# Editing a nanobody against glucose-specific enzyme IIA

The starting design is a nanobody that rests its CDR2 and CDR3 loops, with a little of CDR1, on the glucose-specific phosphotransferase enzyme IIA component from Bacillota. Nothing here is measured in a lab: the structures are computed, and each effect is judged from the predicted interface.

Target sequence: MFKGLFGKKEKNNKLYAPLKGEAVLLENIEDPMFSQKILGDGIAIEPSEGKVYSPADGTVSMIADTLHAIGISTPDGLELLIHIGMDTVALKGEGYTPKVKAGDSVKKGDLLMEFDMDFIKGKGYSCVTPMIVTNMDDIKGVTPHAGAAVPGETVVVEYEK

Starting nanobody: QVQLVESGGGLVQPGGSLRLSCAASGFSISKSLMTWVRQAPGKGPEWIAVIYRKKAEIRTDSTKGRFTISRDNAKNTLYLQMTSLKPEDTALYYCAKISIVNEEIEYRGPGTQVTVSS

Predicted starting complex, target first:
């Protein structure tokens, strides 16, 4: 049986929530490098759990030496950065446990990182996590979707190539 | 080899203008987070301006409206246009490539001296 052959939807340029919590617009977070979109456009998650999942199928392009950031390259050429917490480079990897390494292939919803929210907050850091498209000059734009976020289910960013 | 080489500094009168250049080799500035930093004697470094892909920003209130960061990707060269120069702008100016994730200078040049004096 040919599923969807004659009812095929339009293109599937969607990024799913990388964390469980509340998706908020980038302009509403405190760090100017993200809120002014210097590094790119996208969305941020105020997390309710210390787990980061892949927003799309792709390849892990990098993991920061201090473990607080993960890059994902999608097959259609999007370069994503997930920055876990604000100013969290200063933690020097404490509180982060990677579940993947650079070069790994991942699918939407795969677990990428665990982080200890209580530890990070106890050190005085926010866990707010931007997810941005860093190669905005390679696409026409993004449309963020604020609201409740469920990893692997909620579309939080749509993009136009 | 990664190399950054600044030029265009010198002695200038108050109210004058200079354009600093930073020639980069060993990497592409078009896809890099680039910055201009200045350091006056006895003071800490001051991050003046940042440019990343199509976004550019002046980071210091005292230079906003007077300094402009730009680049020429074909020449792999970063610029700082400075106008309405004041004695307090006297400093060593250098360009740097910033690691976005480590939030630190990855590579920098030796700098070019700007001296604003009557």
């Amino acid at each position: 049986m040919f599923k969807g052959l004659f009812g095929k939807k339009e293109k599937n340029n969607k990024l799913y929530a990388p964390l469980k919590g509340e998706a908020v617009l980038l302009e509403n977070i405190e760090d100017p490098m993200f809120s002014q979109k210097i590094l790119g456009d996208g969305i941020a998650i105020e997390p309710s759990e210390g787990k980061v999942y892949s927003p799309a199928d792709g390849t892990v392009s990098m993991i920061a030496d201090t473990l607080h950031a993960i890059g994902i390259s999608t097959p259609d050429g999007l370069e994503l950065l997930i920055h876990i917490g604000m100013d969290t480079v200063a933690l020097k990897g404490e509180g982060y446990t990677p579940k993947v390494k650079a070069g790994d292939s991942v699918k939407k919803g795969d677990l990428l990182m665990e982080f200890d929210m209580d530890f990070i907050k106890g050190k005085g850091y926010s866990c707010v996590t931007p997810m941005i498209v860093t190669n905005m000059d390679d696409i026409k734009g993004v449309t963020p979707h604020a609201g409740a976020a469920v990893p692997g289910e909620t579309v939080v960013v749509e993009y136009e190539k | 080899q990664v190399q950054l080489v600044e030029s265009g500094g010198g002695l200038v009168q108050p109210g004058g203008s200079l354009r600093l250049s930073c020639a980069a080799s060993g990497f592409s500035i078009s896809k890099s987070l680039m910055t201009w930093v200045r350091q006056a004697p006895g003071k800490g470094p001051e991050w003046i301006a940042v440019i990343y892909r199509k976004k550019a920003e002046i980071r210091t209130d005292s230079t906003k409206g007077r300094f402009t960061i730009s680049r020429d990707n074909a020449k792999n060269t970063l610029y700082l246009q400075m106008t309405s120069l004041k004695p307090e702008d006297t400093a060593l100016y250098y360009c740097a490539k910033i690691s976005i994730v480590n939030e630190e200078i990855e590579y920098r040049g030796p700098g070019t001296q700007v001296t604003v004096s009557s």

Numbering is sequential along each chain, not by an antibody scheme. Residues belong to the nanobody unless marked as the target's.

L33 in CDR1 and Y52, K55 and E57 in CDR2 cover a hydrophobic patch formed by target M33, I38 and L39. R53 hydrogen-bonds to the backbone of target T134 and forms a salt bridge with target D137. In CDR3, I100 touches target L39, V101 meets target M62, A64 and A69, and E103 lies against target V89.

## 1. K55M+N102V

Problem: Is the K55M+N102V variant predicted to bind worse than the starting design?

Solution: Yes, far worse. K55 originally leans on target I38, while N102 only grazes target T66 and V89. With both made hydrophobic, no reliable binding pose emerges, and neither edit can be blamed alone. The start remains the incumbent, the best design so far.

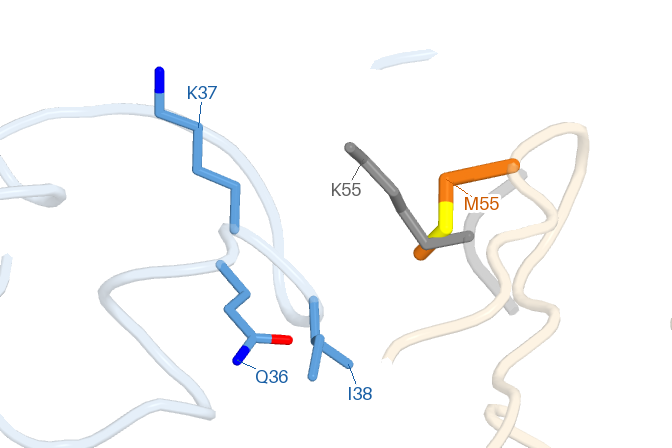
K55M near target Q36, K37 and I38, with the old side chain gray, the new one orange and target residues blue. Throughout, dashed lines are the polar contacts of just the one model drawn; some don't hold up in repeat predictions, and the text doesn't count them.

## 2. Y52F

Problem: Would you keep the Y52F variant or drop it?

Solution: Either way; predicted binding hardly shifts. Tyrosine rests on target I38 and L39, phenylalanine on target L39 and T134. The ring appears to matter more than its hydroxyl here. The incumbent keeps Y52.

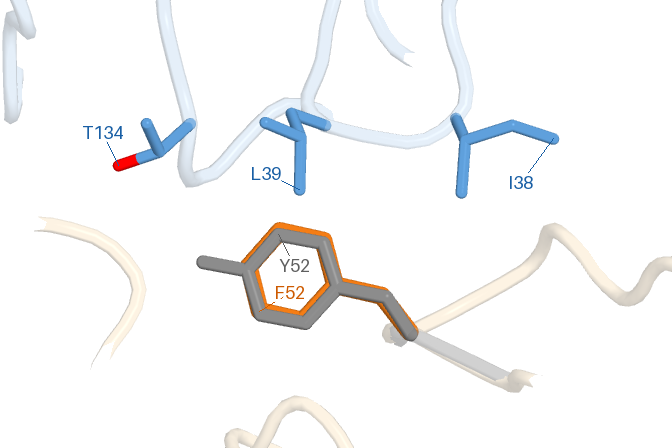
Y52F beside target I38, L39 and T134.

## 3. Y52N

Problem: Where does the Y52N variant land relative to the incumbent?

Solution: Far below it in the prediction. The nanobody can no longer be placed with confidence. Small, polar asparagine probably cannot cover target I38 and L39 as an aromatic ring does.

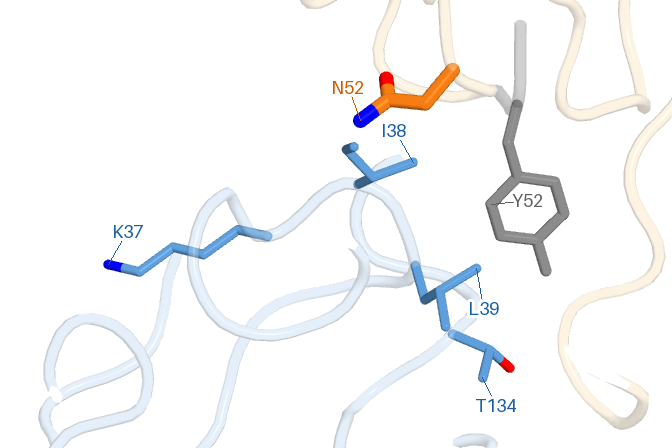
Y52N with target K37, I38, L39 and T134.

## 4. K55L+N102W

Problem: Is the K55L+N102W variant expected to bind worse than the incumbent?

Solution: Yes, by a wide margin. Replacing the lysine on target I38 and the asparagine near target T66 and V89 again leaves the pose uncertain. At least one site may tolerate hydrophobic side chains poorly, but paired edits cannot show which.

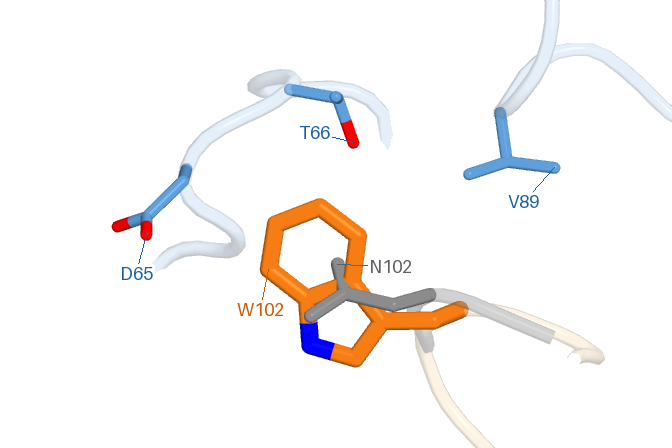
N102W near target D65, T66 and V89.

## 5. K55G+E103D

Problem: Is the K55G+E103D variant one to keep or to drop?

Solution: Either would do; modelled binding is about the same. The pose shifts, and G55 trades lysine's contact with target I38 for a backbone hydrogen bond to target D137. The shorter D103 leaves target V89 for target F34 and H83, hydrogen-bonding to the histidine, but sits near the like charges of target D31 and D87. Gains and losses may cancel, and neither edit is carried forward.

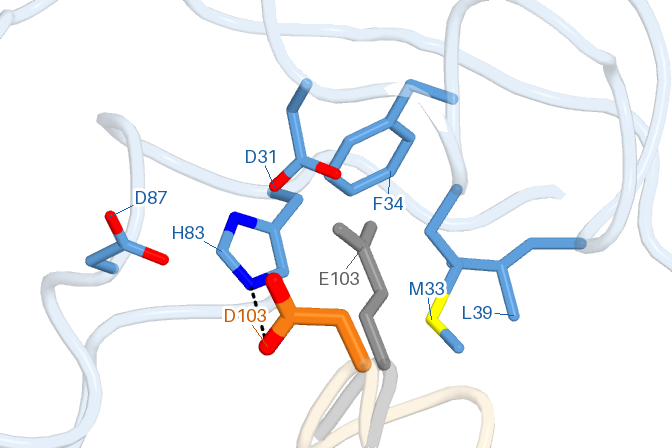
E103D near target D31, F34, H83 and D87, with the old binder laid onto the new pose.

## 6. K54V

Problem: Where does the K54V variant stand against the incumbent?

Solution: Above it in predicted binding, so it becomes the incumbent. Valine touches target D137 from CDR2, just as lysine does. Elsewhere, K55 gains contact with target K37 and V101 loses target A69. These small changes do not explain the improvement.

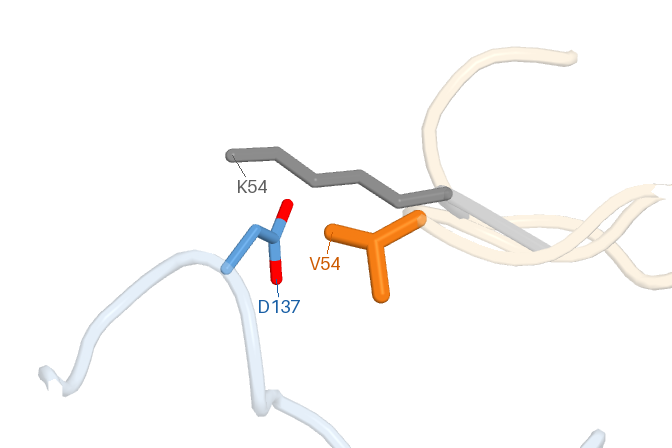
K54V beside target D137.

## 7. E103N

Problem: Is the E103N variant predicted to bind worse than the incumbent, which now carries K54V?

Solution: No, it is about equivalent. In the incumbent, E103 hydrogen-bonds to target H83 and touches target V89, but lies near the acidic target D87. Neutral asparagine makes no lasting contact, so relief from repulsion may offset the lost interactions. E103 stays.

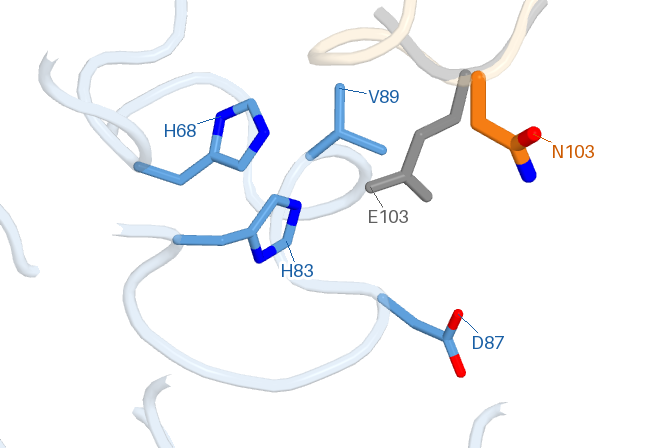
E103N with target H68, H83, D87 and V89.

## 8. E57F

Problem: Would you keep or drop the E57F variant?

Solution: Either way; computed binding holds level. Glutamate touches target I38, while phenylalanine extends to target P32 and Q36 as well. Broader contact brings no evident benefit, and the edit is not adopted.

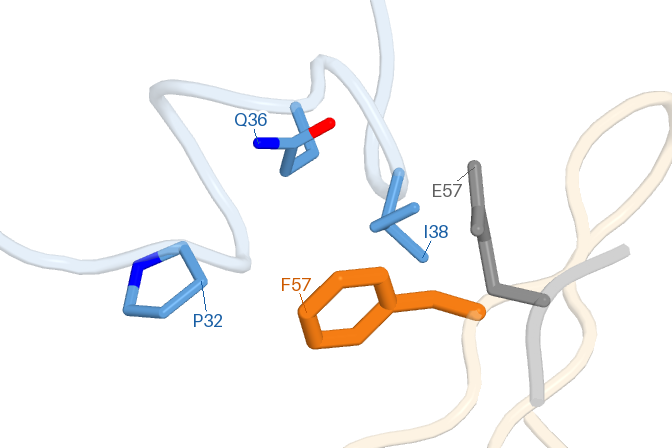
E57F beside target P32, Q36 and I38.

## 9. R59G

Problem: Where does the R59G variant fall relative to the incumbent?

Solution: On par in the prediction. This CDR2 arginine only brushes target P32, and glycine makes no stable contact, so there seems to be little to lose. The incumbent is unchanged.

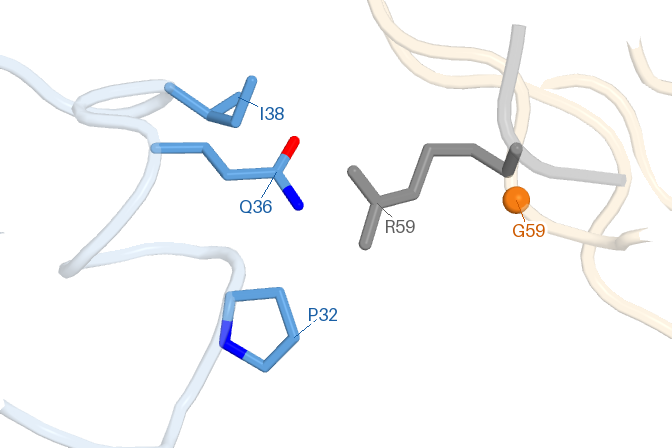
R59G near target P32, Q36 and I38.

## 10. S28T

Problem: Is modelled binding worse for the S28T variant than for the incumbent?

Solution: No, it is much the same. Neither serine nor threonine engages the target from this CDR1 position, which probably leaves the added methyl group nothing to act on. S28 stays.

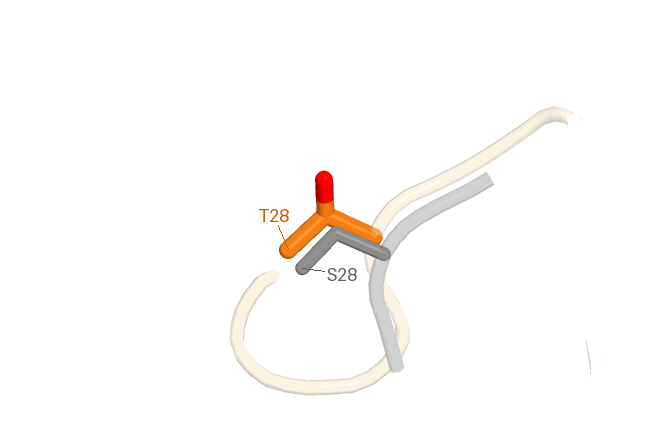
S28T, with no target residue close enough to be drawn.

## 11. R53K

Problem: Should the R53K variant be kept or dropped?

Solution: Drop it; predicted binding suffers greatly. Lysine preserves the hydrogen bond to the backbone of target T134, but loses the salt bridge to target D137 and the packing against target N135 and D137. Arginine's broad guanidinium group can probably serve backbone and acid at once, which lysine's compact amine struggles to do.

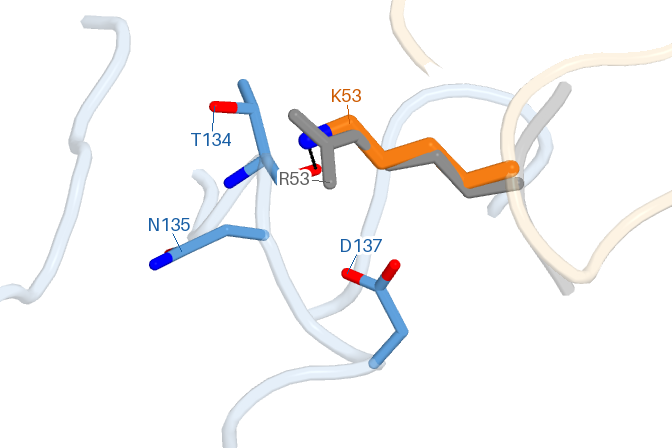
R53K beside target T134, N135 and D137.

## 12. Y52P

Problem: Where does the Y52P variant land against the incumbent?

Solution: Far below it, as computed. The incumbent's tyrosine lies on target L39, whereas the variant has no dependable pose. Proline removes the aromatic ring and constrains the backbone, and either could unsettle CDR2.

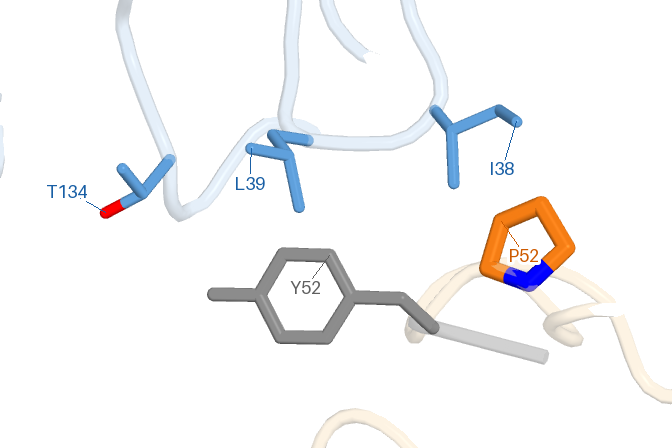
Y52P near target I38, L39 and T134, with the variant laid onto the earlier design's pose.

## 13. R53K+I100L

Problem: Is the R53K+I100L variant predicted to bind worse than the incumbent?

Solution: Yes, much worse. The edits alter both the arginine that holds target T134 and D137 and the isoleucine on target L39, and no convincing pose results. Because R53K is already damaging alone, this says little about leucine at position 100.

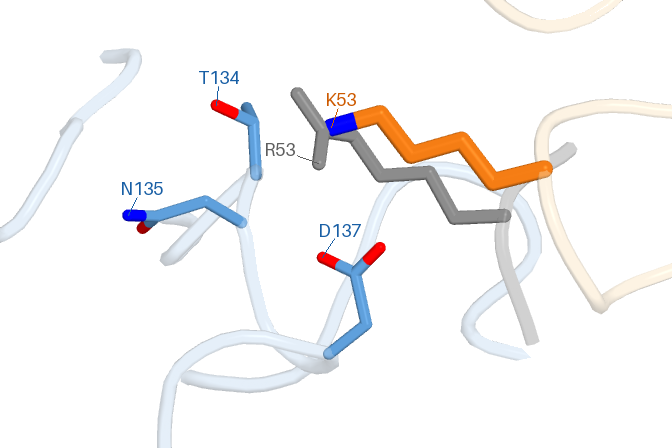
R53K with target T134, N135 and D137.

## 14. V101F

Problem: Would you keep the V101F variant or drop it?

Solution: Keep it; predicted binding improves. Valine touches target M62 and A64 and makes a backbone hydrogen bond to target H68. Phenylalanine gives up that bond but extends the packing to target A69, I70, G71 and L81. Its larger ring likely fits this nonpolar stretch of strands more fully. Next door, N102 gains a hydrogen bond to target D65, while R53 loses its bond to target T134. The incumbent now carries K54V+V101F.

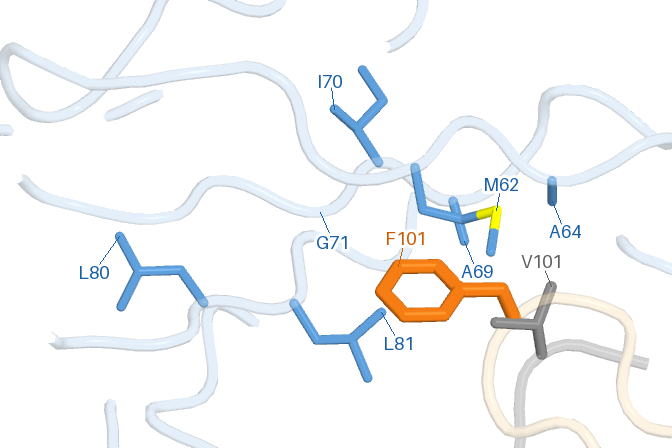
V101F among target M62, A64, A69, I70, G71 and L81.

## 15. V54K+E57L

Problem: Where does the V54K+E57L variant stand relative to the incumbent?

Solution: Above it in modelled binding. Position 54 returns to lysine and still touches target D137, while leucine takes glutamate's place on target I38. L33 gains target L39, V50 gains target M33, and Y52 hydrogen-bonds to the backbone of target T134.

Leucine plausibly suits the hydrophobic patch better than an acid does. Yet E57F makes little difference, and valine outperforms lysine at 54 in an earlier setting, so neither edit can take the credit alone. Both pass into the incumbent.

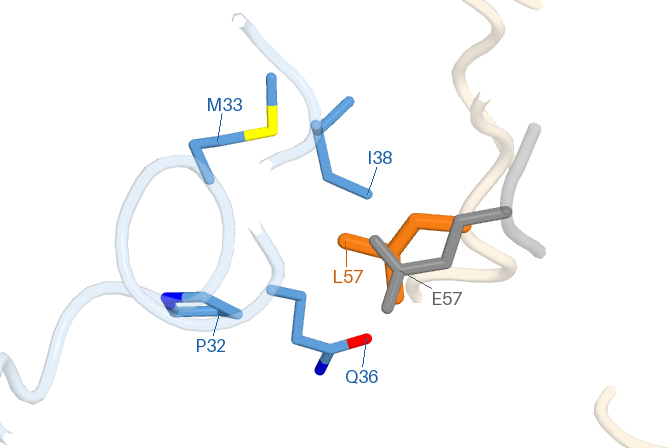
E57L beside target P32, M33, Q36 and I38.

## 16. Y52R

Problem: Is the Y52R variant expected to bind worse than the incumbent?

Solution: Yes, far worse. Tyrosine's contacts with target I38, L39 and T134 give way to a hydrogen bond from arginine to the backbone of target K37. The pose shifts, V50 leaves target M33, and R53 loses target T134 and N135. A flexible, charged side chain seems a poor substitute for the ring, despite a new salt bridge from K54 to target D138.

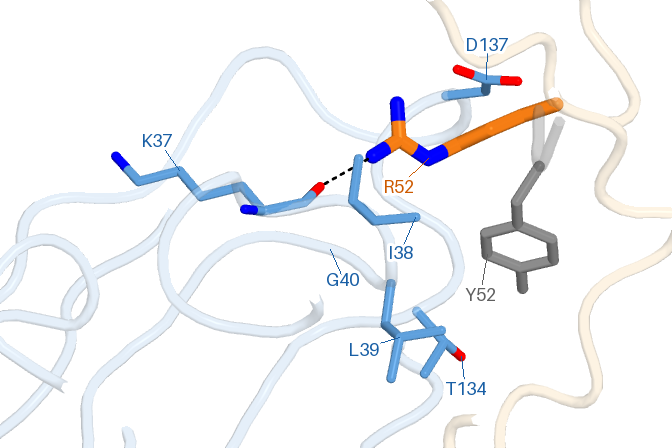
Y52R with target K37, I38, L39 and T134.

## 17. R53K+E106A

Problem: Would you keep or drop the R53K+E106A variant?

Solution: Drop it; computed binding suffers. This time lysine retains the salt bridge with target D137 but loses the hydrogen bond to target T134 and the packing on target N135 and D137. Position 106 in CDR3 has no lasting contact before or after. R53K is the likelier cause, given its effect alone, though E106A is not tested separately.

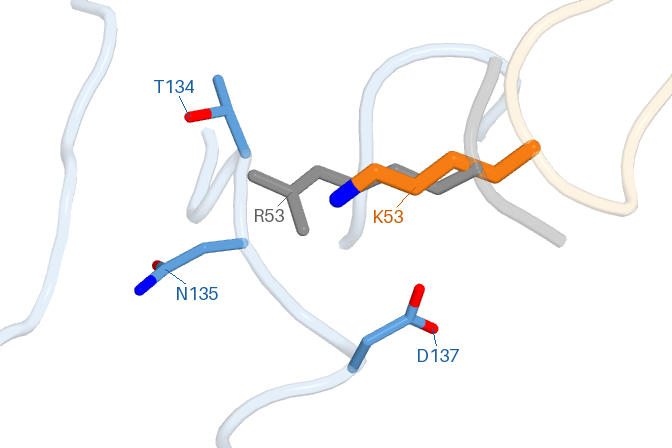
R53K near target T134, N135 and D137.

## What this target wants from a binder

The best design is variant 15, whose interface is confidently modelled and whose predicted binding is far better than the start's. With position 54 back to lysine, its net edits are E57L+V101F.

Final nanobody: QVQLVESGGGLVQPGGSLRLSCAASGFSISKSLMTWVRQAPGKGPEWIAVIYRKKALIRTDSTKGRFTISRDNAKNTLYLQMTSLKPEDTALYYCAKISIFNEEIEYRGPGTQVTVSS

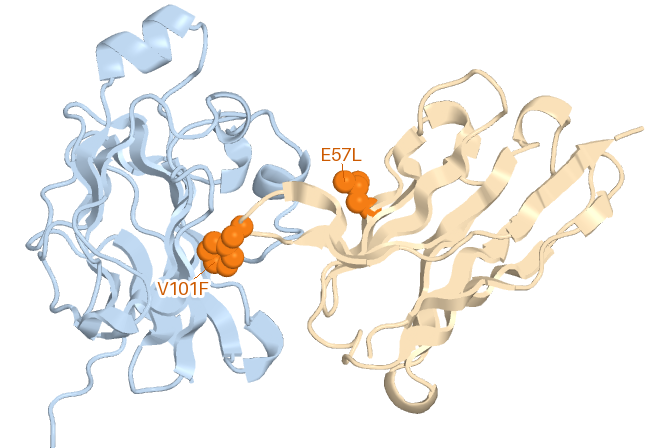
The whole final complex, with the target pale blue, the binder pale orange and side chains that differ from the start as orange spheres.

The predictions favor an interface built around positions 52, 53 and 101. Position 52 needs an aromatic ring beside target I38, L39 and T134. Position 53 does best as arginine, which can reach both the backbone of target T134 and the charge of target D137. At 101, phenylalanine is preferred to valine on the nonpolar surface around target M62, I70 and L81. L33, V50, L57 and I100 add hydrophobic cover over target M33, I38 and L39, although their separate contributions are untested.

The predictions disfavor asparagine, proline or arginine at 52, lysine at 53, and hydrophobic replacements at 55 and 102 together. The edits tried at 28, 59 and 103 bring little change in predicted binding, as does the wider contact of phenylalanine at 57, so touching more of the target is not enough by itself.